# Mutations in an antibody Fv modelled against a GntR family regulator

The target was a GntR family transcriptional regulator from Eubacteriales.

Target sequence: MFSIDFRNPKPIYEQLSDSIEKLAIKGILKPDEQLPSVRQLAMELSINPNTIQRAYTALESKGITYSVKGRGSFICPNCKDAINNRLENIKNEIQKLVYEARDIGATDDLISSWIK

Starting Fv, numbered sequentially along each chain: VH: DVQLQESGPSLVKPSQTLSLTCSVTGDYIRSGEWSWIRKFPGNRLEYMGYVLDPDDTDYNPSLKSRISITRDTSKNQYYLDLNSVTTEDTATYYCANDDRPYWGQGTLVTVSA VL: DIVLTQSPATLSVTPGNSVSLSCRASQSIDKILHWYQQKSHESPRLLIKYASKLESGIPSRFRGRGRGTRFRLSINSVETEDFGMYFCQQNDEQPYTFGGGTKLEIK

Modelled complex:
Amino acid sequence: MFSIDFRNPKPIYEQLSDSIEKLAIKGILKPDEQLPSVRQLAMELSINPNTIQRAYTALESKGITYSVKGRGSFICPNCKDAINNRLENIKNEIQKLVYEARDIGATDDLISSWIK
Amino acid sequence: DVQLQESGPSLVKPSQTLSLTCSVTGDYIRSGEWSWIRKFPGNRLEYMGYVLDPDDTDYNPSLKSRISITRDTSKNQYYLDLNSVTTEDTATYYCANDDRPYWGQGTLVTVSA
Amino acid sequence: DIVLTQSPATLSVTPGNSVSLSCRASQSIDKILHWYQQKSHESPRLLIKYASKLESGIPSRFRGRGRGTRFRLSINSVETEDFGMYFCQQNDEQPYTFGGGTKLEIK
Repeated sequence: MFSIDFRNPKPIYEQLSDSIEKLAIKGILKPDEQLPSVRQLAMELSINPNTIQRAYTALESKGITYSVKGRGSFICPNCKDAINNRLENIKNEIQKLVYEARDIGATDDLISSWIK
Repeated sequence: DVQLQESGPSLVKPSQTLSLTCSVTGDYIRSGEWSWIRKFPGNRLEYMGYVLDPDDTDYNPSLKSRISITRDTSKNQYYLDLNSVTTEDTATYYCANDDRPYWGQGTLVTVSA
Repeated sequence: DIVLTQSPATLSVTPGNSVSLSCRASQSIDKILHWYQQKSHESPRLLIKYASKLESGIPSRFRGRGRGTRFRLSINSVETEDFGMYFCQQNDEQPYTFGGGTKLEIK
């Protein structure tokens, strides 16, 4: 299910957290579904358990998962709030880049041509 | 192919700082947990610590007041600084990756007056 | 700190015979134990990850077993290139630790 690309400069824990996030958004990982334990996933992927823990911590901070002490990590029931927050952040970054492009002389027609 | 190469002085005087560089080719140091491990005379191995992202380091408690592990992603290098060395710090120093089975060749550092 | 105790400290064997090396952890580490071989003037070479997963390129005469606190490395029909030091290592709990090693030598 998960693959790690060692030639990719993105940190391994980010590759893993991004993969799990995508599966949750697509509904392949269902609400309240339990993720594999840190130890189990580390053994399956043959990578350091600390790297798995970093990925799980990142997912929780993004609101994709929640943890229950002694029981593990679970997919949050409503990933739509996390998606909406991420889309709003992306919107803000796009607006910053558009303002920068206008400041150096890009026309609205030129900027609009980049979206398609 | 991934290669790790340690570099630095082979002789350091007591009370000085031991500084080593690990140069990595064939992989990106942003992409894993990168560590320093040393082997004492008598074949005892000691895990010294790692760096993973600038904010995520952890050091062996036996060294934590003296050790710093840092990185420079633009050079694809990471570094060991060990302060206030004594003759007890004489060892072969290895850089290694904790996620993949790559170790450097090792460099012997002798601490002597 | 998790202490890994390896026994025996030295194991003398005639090539062709089989051996078993022991590693004992001071607390349960599940299967989070790895075996390294180190020959004179070389860096450690990973043989087995997670107690029993043989690394690519390592001969099938090497076999690992164990879970919890007791682990073994077996070498069936020892070959002359197998002589050297063997270390177990855990990375279940920081600080990561190594065993004291077993020296495998020719009888």

All structures and binding effects described here were computed, and none was measured.

## 1. Heavy R30I+R100Y

Heavy R30I+R100Y replaced two arginines: R30 in CDR-H1 grazed target P9 and P11, and R100 in CDR-H3 rested against target F6. The candidate ranked lower than the starting design. Heavy Y100 still met F6, but I30 found no stable partner and heavy D99 lost its hydrogen bond to the target N48 backbone. The more hydrophobic side chains apparently added little packing of their own.

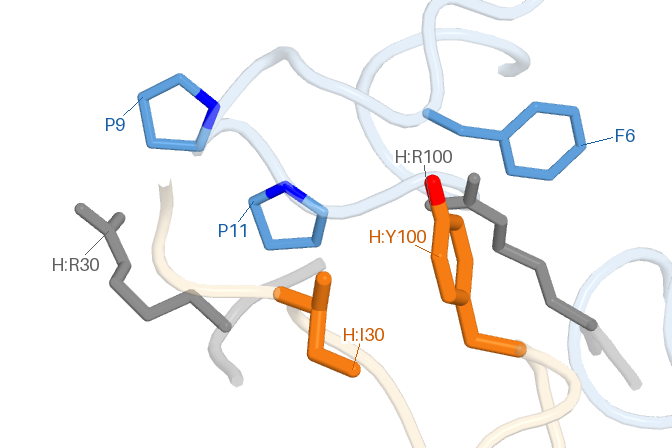
Heavy R30I+R100Y beside target F6, P9 and P11, with old side chains gray, new ones orange and target residues blue. Only one of the repeated predictions is pictured each time, with dashes for its possible hydrogen bonds; the description keeps to bonds found in a majority of the models.

## 2. Heavy R30V+G32D, light E55Q

Heavy R30V+G32D altered CDR-H1 residues that skimmed target P9, P11 and I12, while light E55Q changed a CDR-L2 residue with no stable contact. Predicted affinity rose, and this candidate became the incumbent. Heavy V30 packed against both prolines, and heavy D32 hydrogen-bonded to the I12 backbone. Heavy E33 also gained a salt bridge to target R54. A compact nonpolar group on the proline rings and an acceptor for a backbone amide plausibly suited this loop, though their contributions were not separated.

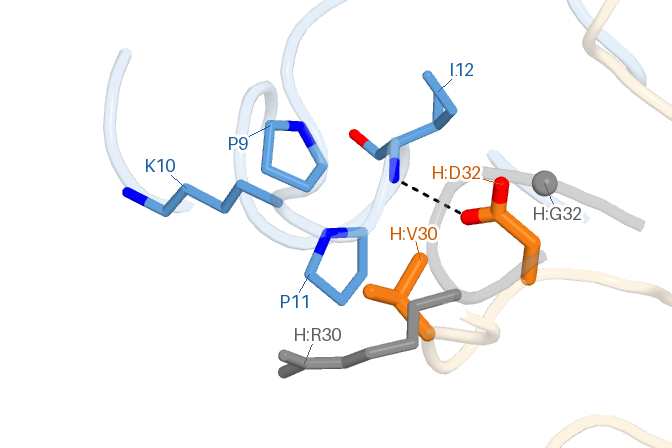
Heavy R30V+G32D beside target P9, K10, P11 and I12.

## 3. Heavy S31R+D32G, light D92S

Heavy S31R+D32G changed the serine lying against target P11 and the aspartate bonded to the target I12 backbone. Light D92S replaced the CDR-L3 salt-bridge partner of target R39. Predicted affinity fell sharply. Heavy R31 bonded to the backbone of target D5, F6, N8 and I12, but heavy G32 was disengaged and V30 left the prolines. Light S92 offered R39 only a hydrogen bond. The new bonds apparently could not repay the lost packing and charge pairing.

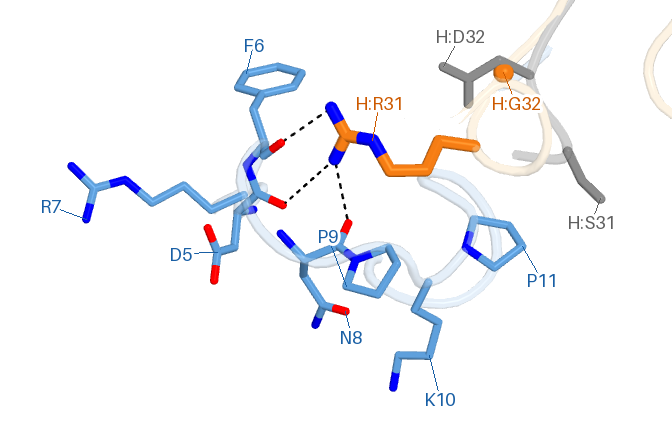
Heavy S31R+D32G beside target D5 through P11, with the old binder superposed on the new pose.

## 4. Heavy Y50F, light Y96V

Heavy Y50F removed a CDR-H2 hydroxyl bonded to target N50 and R54, and light Y96V replaced a CDR-L3 tyrosine bonded to target N48. The pair was predicted to impair binding. Heavy F50 only brushed its former partners, and light V96 made no lasting contact. Neither new side chain can hydrogen-bond, a likely handicap on this polar patch.

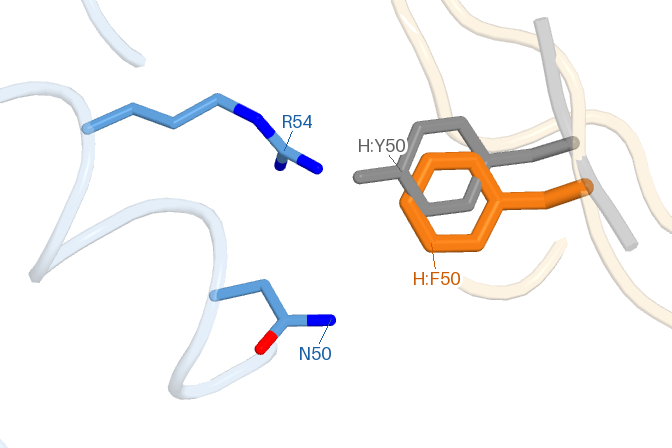
Heavy Y50F beside target N50 and R54.

## 5. Heavy L52Q, light Y96N

Heavy L52Q placed an amide where a CDR-H2 leucine packed against target R54, and light Y96N shortened the residue bonded to target N48. The candidate ranked far lower than the incumbent. No reliable pose emerged, so new contacts could not be assigned. Losing nonpolar support for the arginine's long side chain, or the tyrosine's reach, may have contributed.

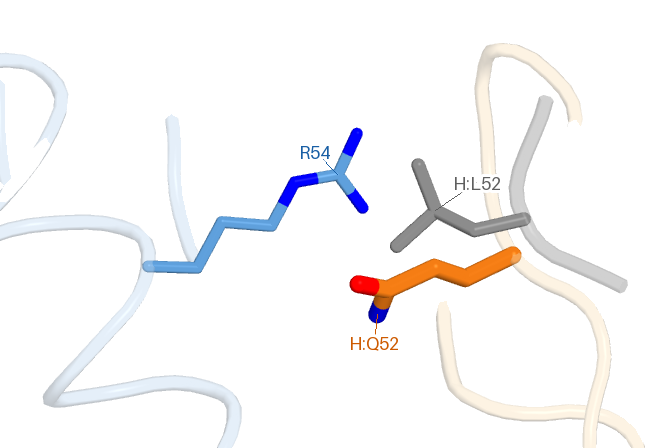
Heavy L52Q beside target R54.

## 6. Light Y50F+N91D

Light Y50F+N91D changed a CDR-L2 tyrosine that covered target A42, M43 and S46 and bonded to the I47 backbone, along with a CDR-L3 asparagine that grazed target N48 and P49. Predicted affinity was essentially unchanged, and the incumbent stayed. Light F50 kept the packing without the hydrogen bond, while light D91 settled against N48. The hydroxyl was either dispensable or offset by that new contact.

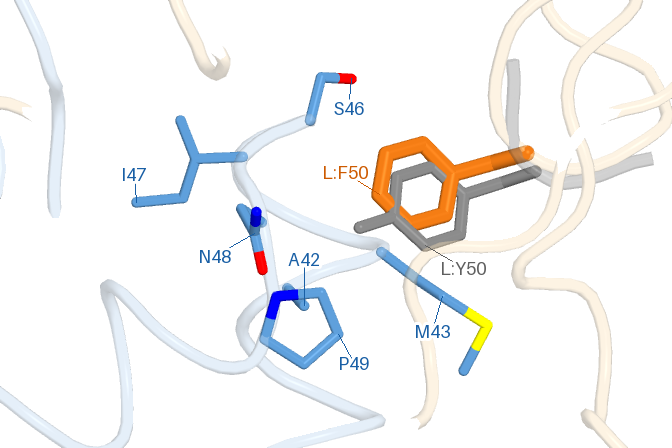
Light Y50F beside target A42, M43 and S46 through P49.

## 7. Heavy S31M, light K49I

Heavy S31M enlarged the residue against target P11, and light K49I replaced a framework lysine that lay against target S46 and bonded to its backbone. These mutations were predicted to impair binding severely. Both new residues kept the packing, but the S46 bond vanished, as did those from heavy D32 and D99 to the target backbone. Bulk near P11 or a branched residue near S46 may have disturbed the fit.

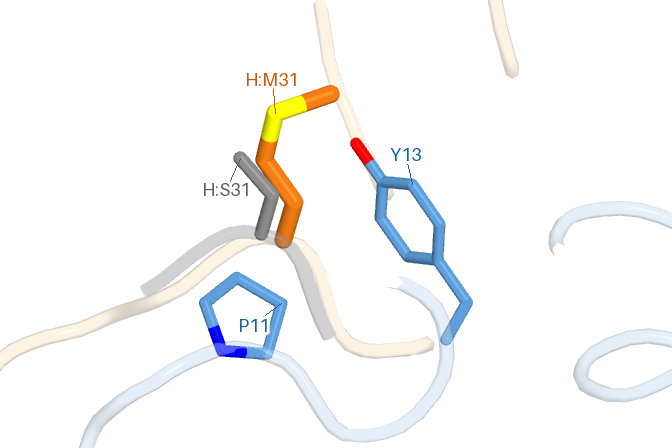
Heavy S31M beside target P11 and Y13.

## 8. Heavy S31T, light Y50D

Heavy S31T added a methyl group to the serine touching target P11, and light Y50D replaced the ring covering target A42, M43 and S46. Predicted affinity fell steeply, and the complex could not be modelled with confidence. A carboxylate beside nonpolar A42 and M43 would be costly to desolvate, although crowding by the threonine was also possible.

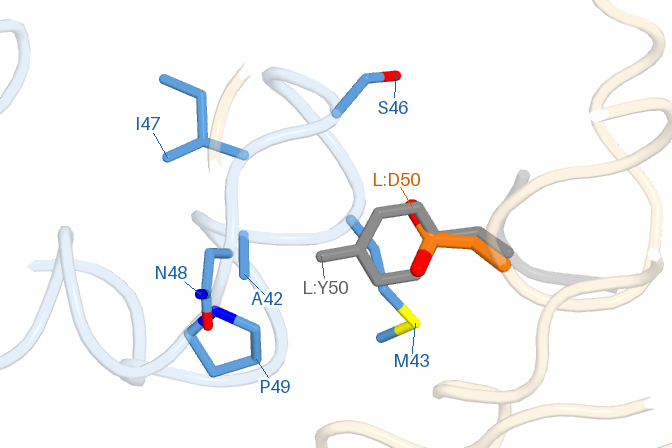
Light Y50D beside target A42, M43 and S46 through P49.

## 9. Heavy S31D+Y50S, light K49L

Heavy S31D+Y50S altered the contact with target P11 and the tyrosine bonded to target N50 and R54. Light K49L replaced the lysine bonded to the target S46 backbone. This combination ranked far below the incumbent. Heavy D31 stayed on P11 and bonded to R54 through its own backbone, but heavy S50 had no stable contact and light L49 retained only packing. Heavy E33 lost its salt bridge to R54, suggesting that the polar network there had loosened.

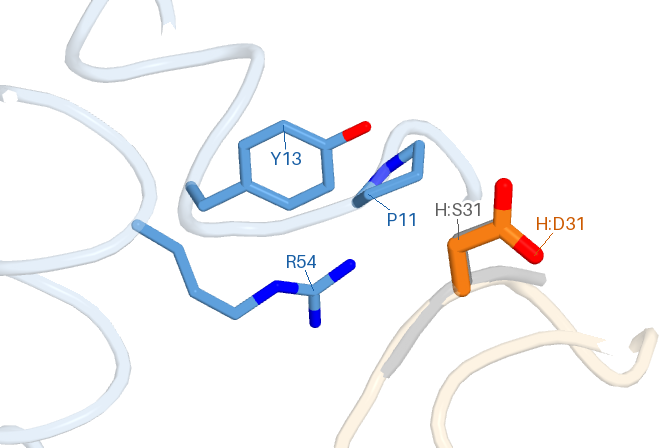
Heavy S31D beside target P11, Y13 and R54.

## 10. Heavy Y50L, light N91S+Q94K

Heavy Y50L replaced the hydrogen-bond partner of target N50 and R54, while light N91S+Q94K changed CDR-L3 residues in marginal contact with target N48, P49 and N50. A large fall in predicted affinity followed, with no dependable pose to explain it. Every candidate lacking heavy Y50 ranked lower, consistent with a role for its hydroxyl, though each carried other mutations.

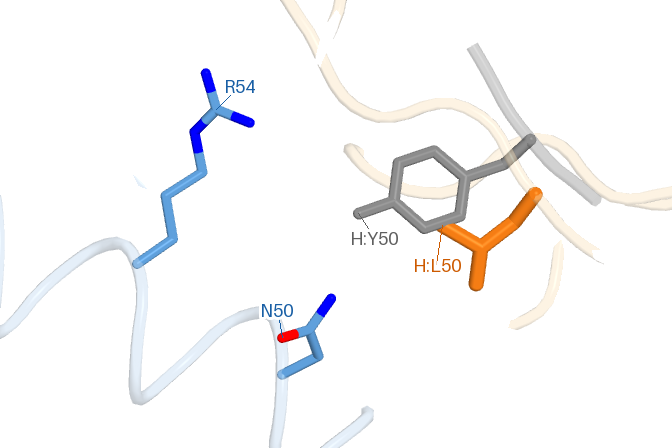
Heavy Y50L beside target N50 and R54.

## 11. Heavy D32H+D53S, light Y96L

Heavy D32H+D53S removed the aspartate bonded to the target I12 backbone and a CDR-H2 aspartate that by then had no stable contact. Light Y96L removed the hydroxyl bonded to target N48. The candidate ranked much lower. Heavy H32 packed against target F6 and I12 and bonded to the F6 backbone, while light L96 was disengaged. Heavy V30 and S31 both left target P11, so accommodating the histidine may have displaced CDR-H1.

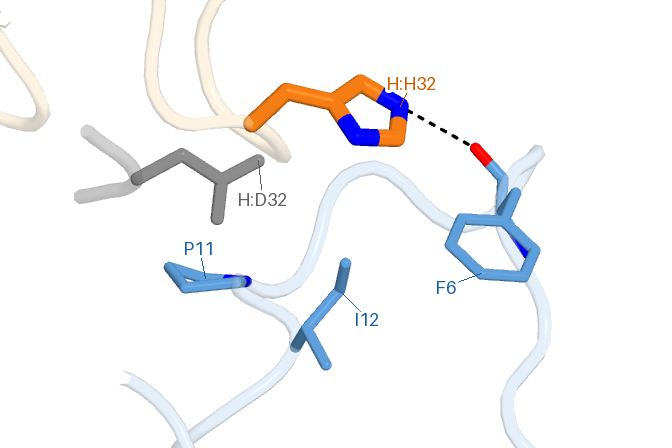
Heavy D32H beside target F6, P11 and I12.

## 12. Heavy S31A, light Y50P

Heavy S31A removed a hydroxyl from the residue against target P11. Light Y50P replaced the tyrosine that covered target A42, M43 and S46 and bonded to the I47 backbone. The mutations were predicted to improve binding, and both entered the incumbent. Heavy A31 stayed on P11, whereas light P50 touched only M43. Heavy D98 and D99 gained contacts with target N48, although heavy E33 lost its bond there and heavy Y50 its bond to target N50. Alanine probably suited the nonpolar proline ring, and a smaller, stiffer CDR-L2 may have let the Fv reseat around N48.

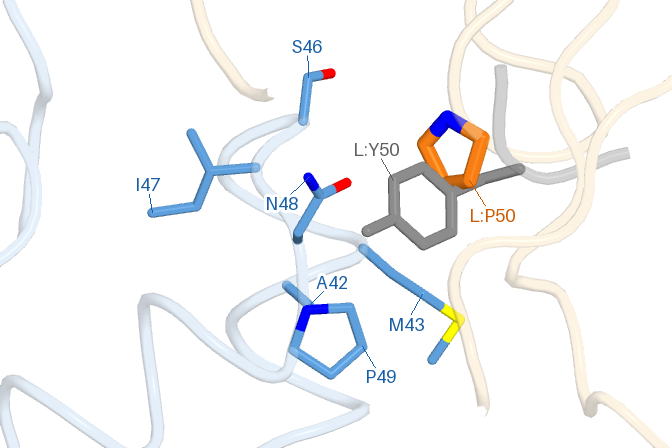
Light Y50P beside target A42, M43 and S46 through P49.

## 13. Heavy V30E+L52D

Heavy V30E+L52D introduced acids in place of the valine on target P9 and P11 and the leucine on target R54. Predicted affinity fell far below that of the new incumbent, and the pose was uncertain. Prolines offer glutamate no charge partner, and heavy E33 and D56 already paired with R54, so further acids may have traded useful packing for repulsion.

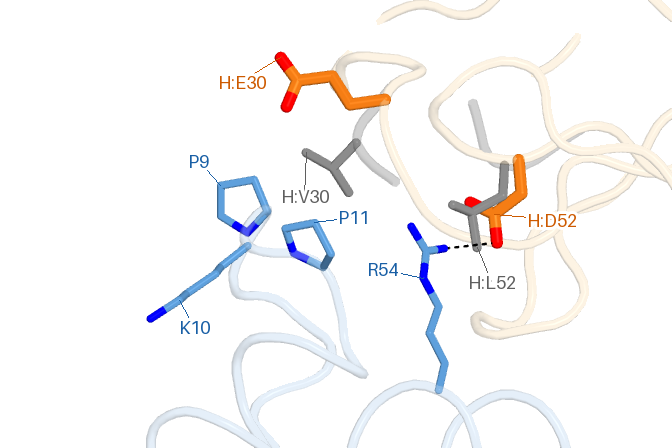
Heavy V30E+L52D beside target P9, K10, P11 and R54.

## 14. Heavy D32G+D99Y

Heavy D32G+D99Y removed the side chain bonded to the target I12 backbone and enlarged a CDR-H3 aspartate. That aspartate nestled against target I47, N48 and T51, bonding to T51 and the N48 backbone. The candidate ranked far lower and yielded no trustworthy pose. Tyrosine may have been too large for this snug polar site, but heavy D32G had also appeared in low-ranking candidate 3.

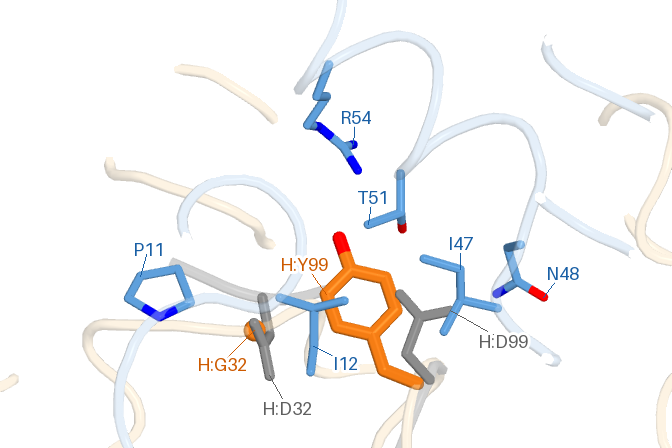
Heavy D32G+D99Y superposed on the earlier design's pose, beside target P11, I12, I47, N48, T51 and R54.

## 15. Heavy D27S, light N91S

Heavy D27S neutralized a CDR-H1 residue that grazed target R7 and P9. Light N91S shortened an asparagine that by then packed against and hydrogen-bonded to target N48. The candidate ranked higher and replaced the incumbent. Light S91 kept both interactions and heavy S27 merely brushed P9, so the direct contacts explained little. Heavy R100 gained a bond to the P9 backbone, suggesting an indirect benefit. Light N91S had also been in candidate 10, whose fall more likely reflected its other mutations or the earlier background.

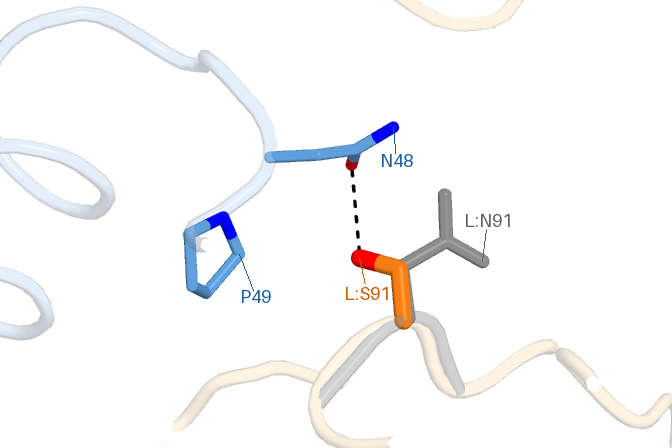
Light N91S beside target N48 and P49.

## 16. Heavy R100N, light Y96N

Heavy R100N shortened an arginine that packed against target F6 and I12 and bonded to the backbone of F6, N8, P9 and K10. Light Y96N changed a residue that now only skimmed target N48 and N50. Together they were predicted to impair binding greatly. Heavy N100 kept just the F6 packing, light N96 had no lasting contact, and heavy D56 lost its salt bridge to target R54. Asparagine probably lacked the reach and hydrogen-bond donors to span the loop's carbonyls.

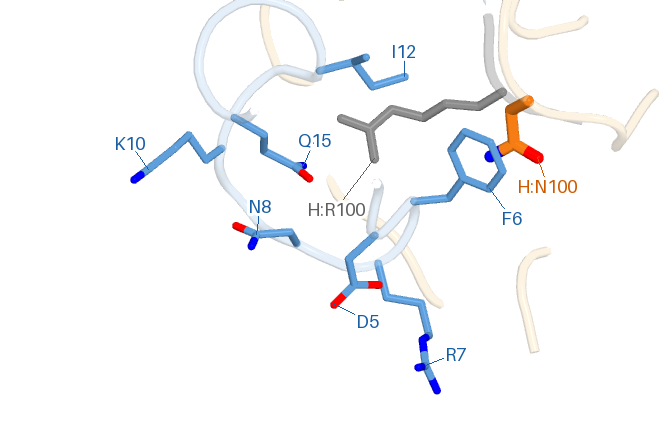
Heavy R100N beside target D5 through N8, K10, I12 and Q15.

## 17. Heavy D32F, light Y96L

Heavy D32F put an aromatic ring where aspartate bonded to the target I12 backbone, and light Y96L replaced the tyrosine at the edge of target N48 and N50. Predicted affinity fell markedly. Heavy F32 lay against target P9, heavy V30 and A31 lost target P11, and light L96 only grazed N48. As with histidine, a ring at heavy position 32 seemed to shift its neighbors.

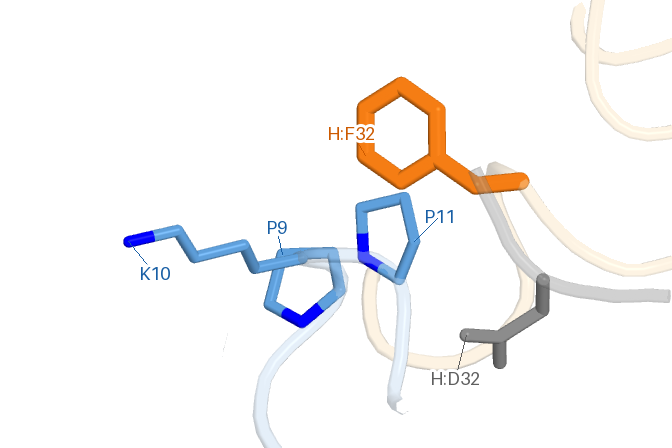
Heavy D32F beside target P9, K10 and P11, with the old binder superposed on the new pose.

## 18. Heavy R100Q, light K31M+D92Y

Heavy R100Q replaced the arginine bonded along the target backbone between F6 and K10. Light K31M+D92Y changed a CDR-L1 lysine lying on target M43 and the aspartate paired with target R39. The candidate ranked lower than the incumbent. Light M31 preserved the M43 contact, but light Y92 did not engage the target and heavy Q100 retained only F6 packing. The missing backbone bonds and salt bridge were the likely costs.

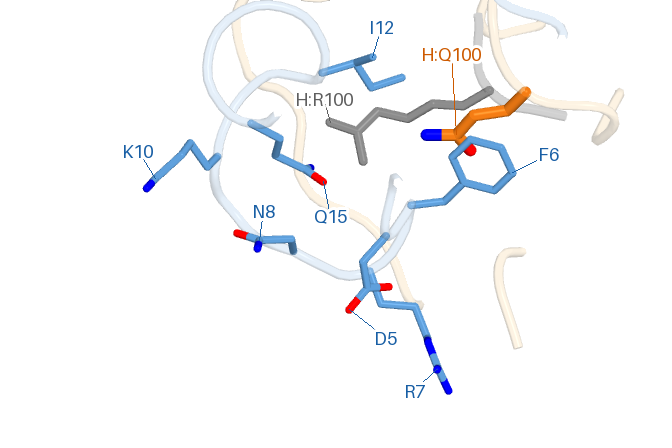
Heavy R100Q beside target D5 through N8, K10, I12 and Q15.

## Final design and target preferences

Candidate 15 was the best overall, ranking far higher than the starting Fv, with a confidently predicted interface. It carried heavy D27S+R30V+S31A+G32D and light Y50P+E55Q+N91S.

Final sequence: VH: DVQLQESGPSLVKPSQTLSLTCSVTGSYIVADEWSWIRKFPGNRLEYMGYVLDPDDTDYNPSLKSRISITRDTSKNQYYLDLNSVTTEDTATYYCANDDRPYWGQGTLVTVSA VL: DIVLTQSPATLSVTPGNSVSLSCRASQSIDKILHWYQQKSHESPRLLIKPASKLQSGIPSRFRGRGRGTRFRLSINSVETEDFGMYFCQQSDEQPYTFGGGTKLEIK

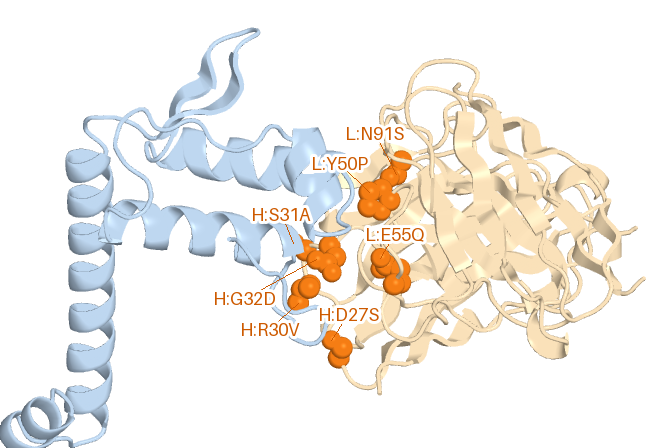
The final complex, with the target pale blue, the binder pale orange and side chains that differ from the start as orange spheres.

Because every candidate combined mutations, preferences at single positions remained inferences. Along the target stretch from F6 to I12, the predictions favored small nonpolar residues on the prolines (heavy V30 and A31) and side chains that hydrogen-bond to the backbone (heavy D32 and R100).

Around target N48 and T51, they favored compact polar residues, heavy D99 and light S91. Target R54 was best served by the acids heavy E33 and D56, the hydroxyl of heavy Y50 and nonpolar packing from heavy L52. The favored designs also kept light D92 opposite target R39, light K49 beside target S46, and light Y96, whose faint final contacts did not explain its apparent value. Light position 50, facing target M43, accepted tyrosine, phenylalanine or proline.

The predictions disfavored candidates with larger residues at heavy 31, glycine or rings at heavy 32, tyrosine at heavy 99, or acids at the packing positions heavy 30, heavy 52 and light 50. They also generally disfavored exchanging an established hydrogen bond or salt bridge for hydrophobic contact alone.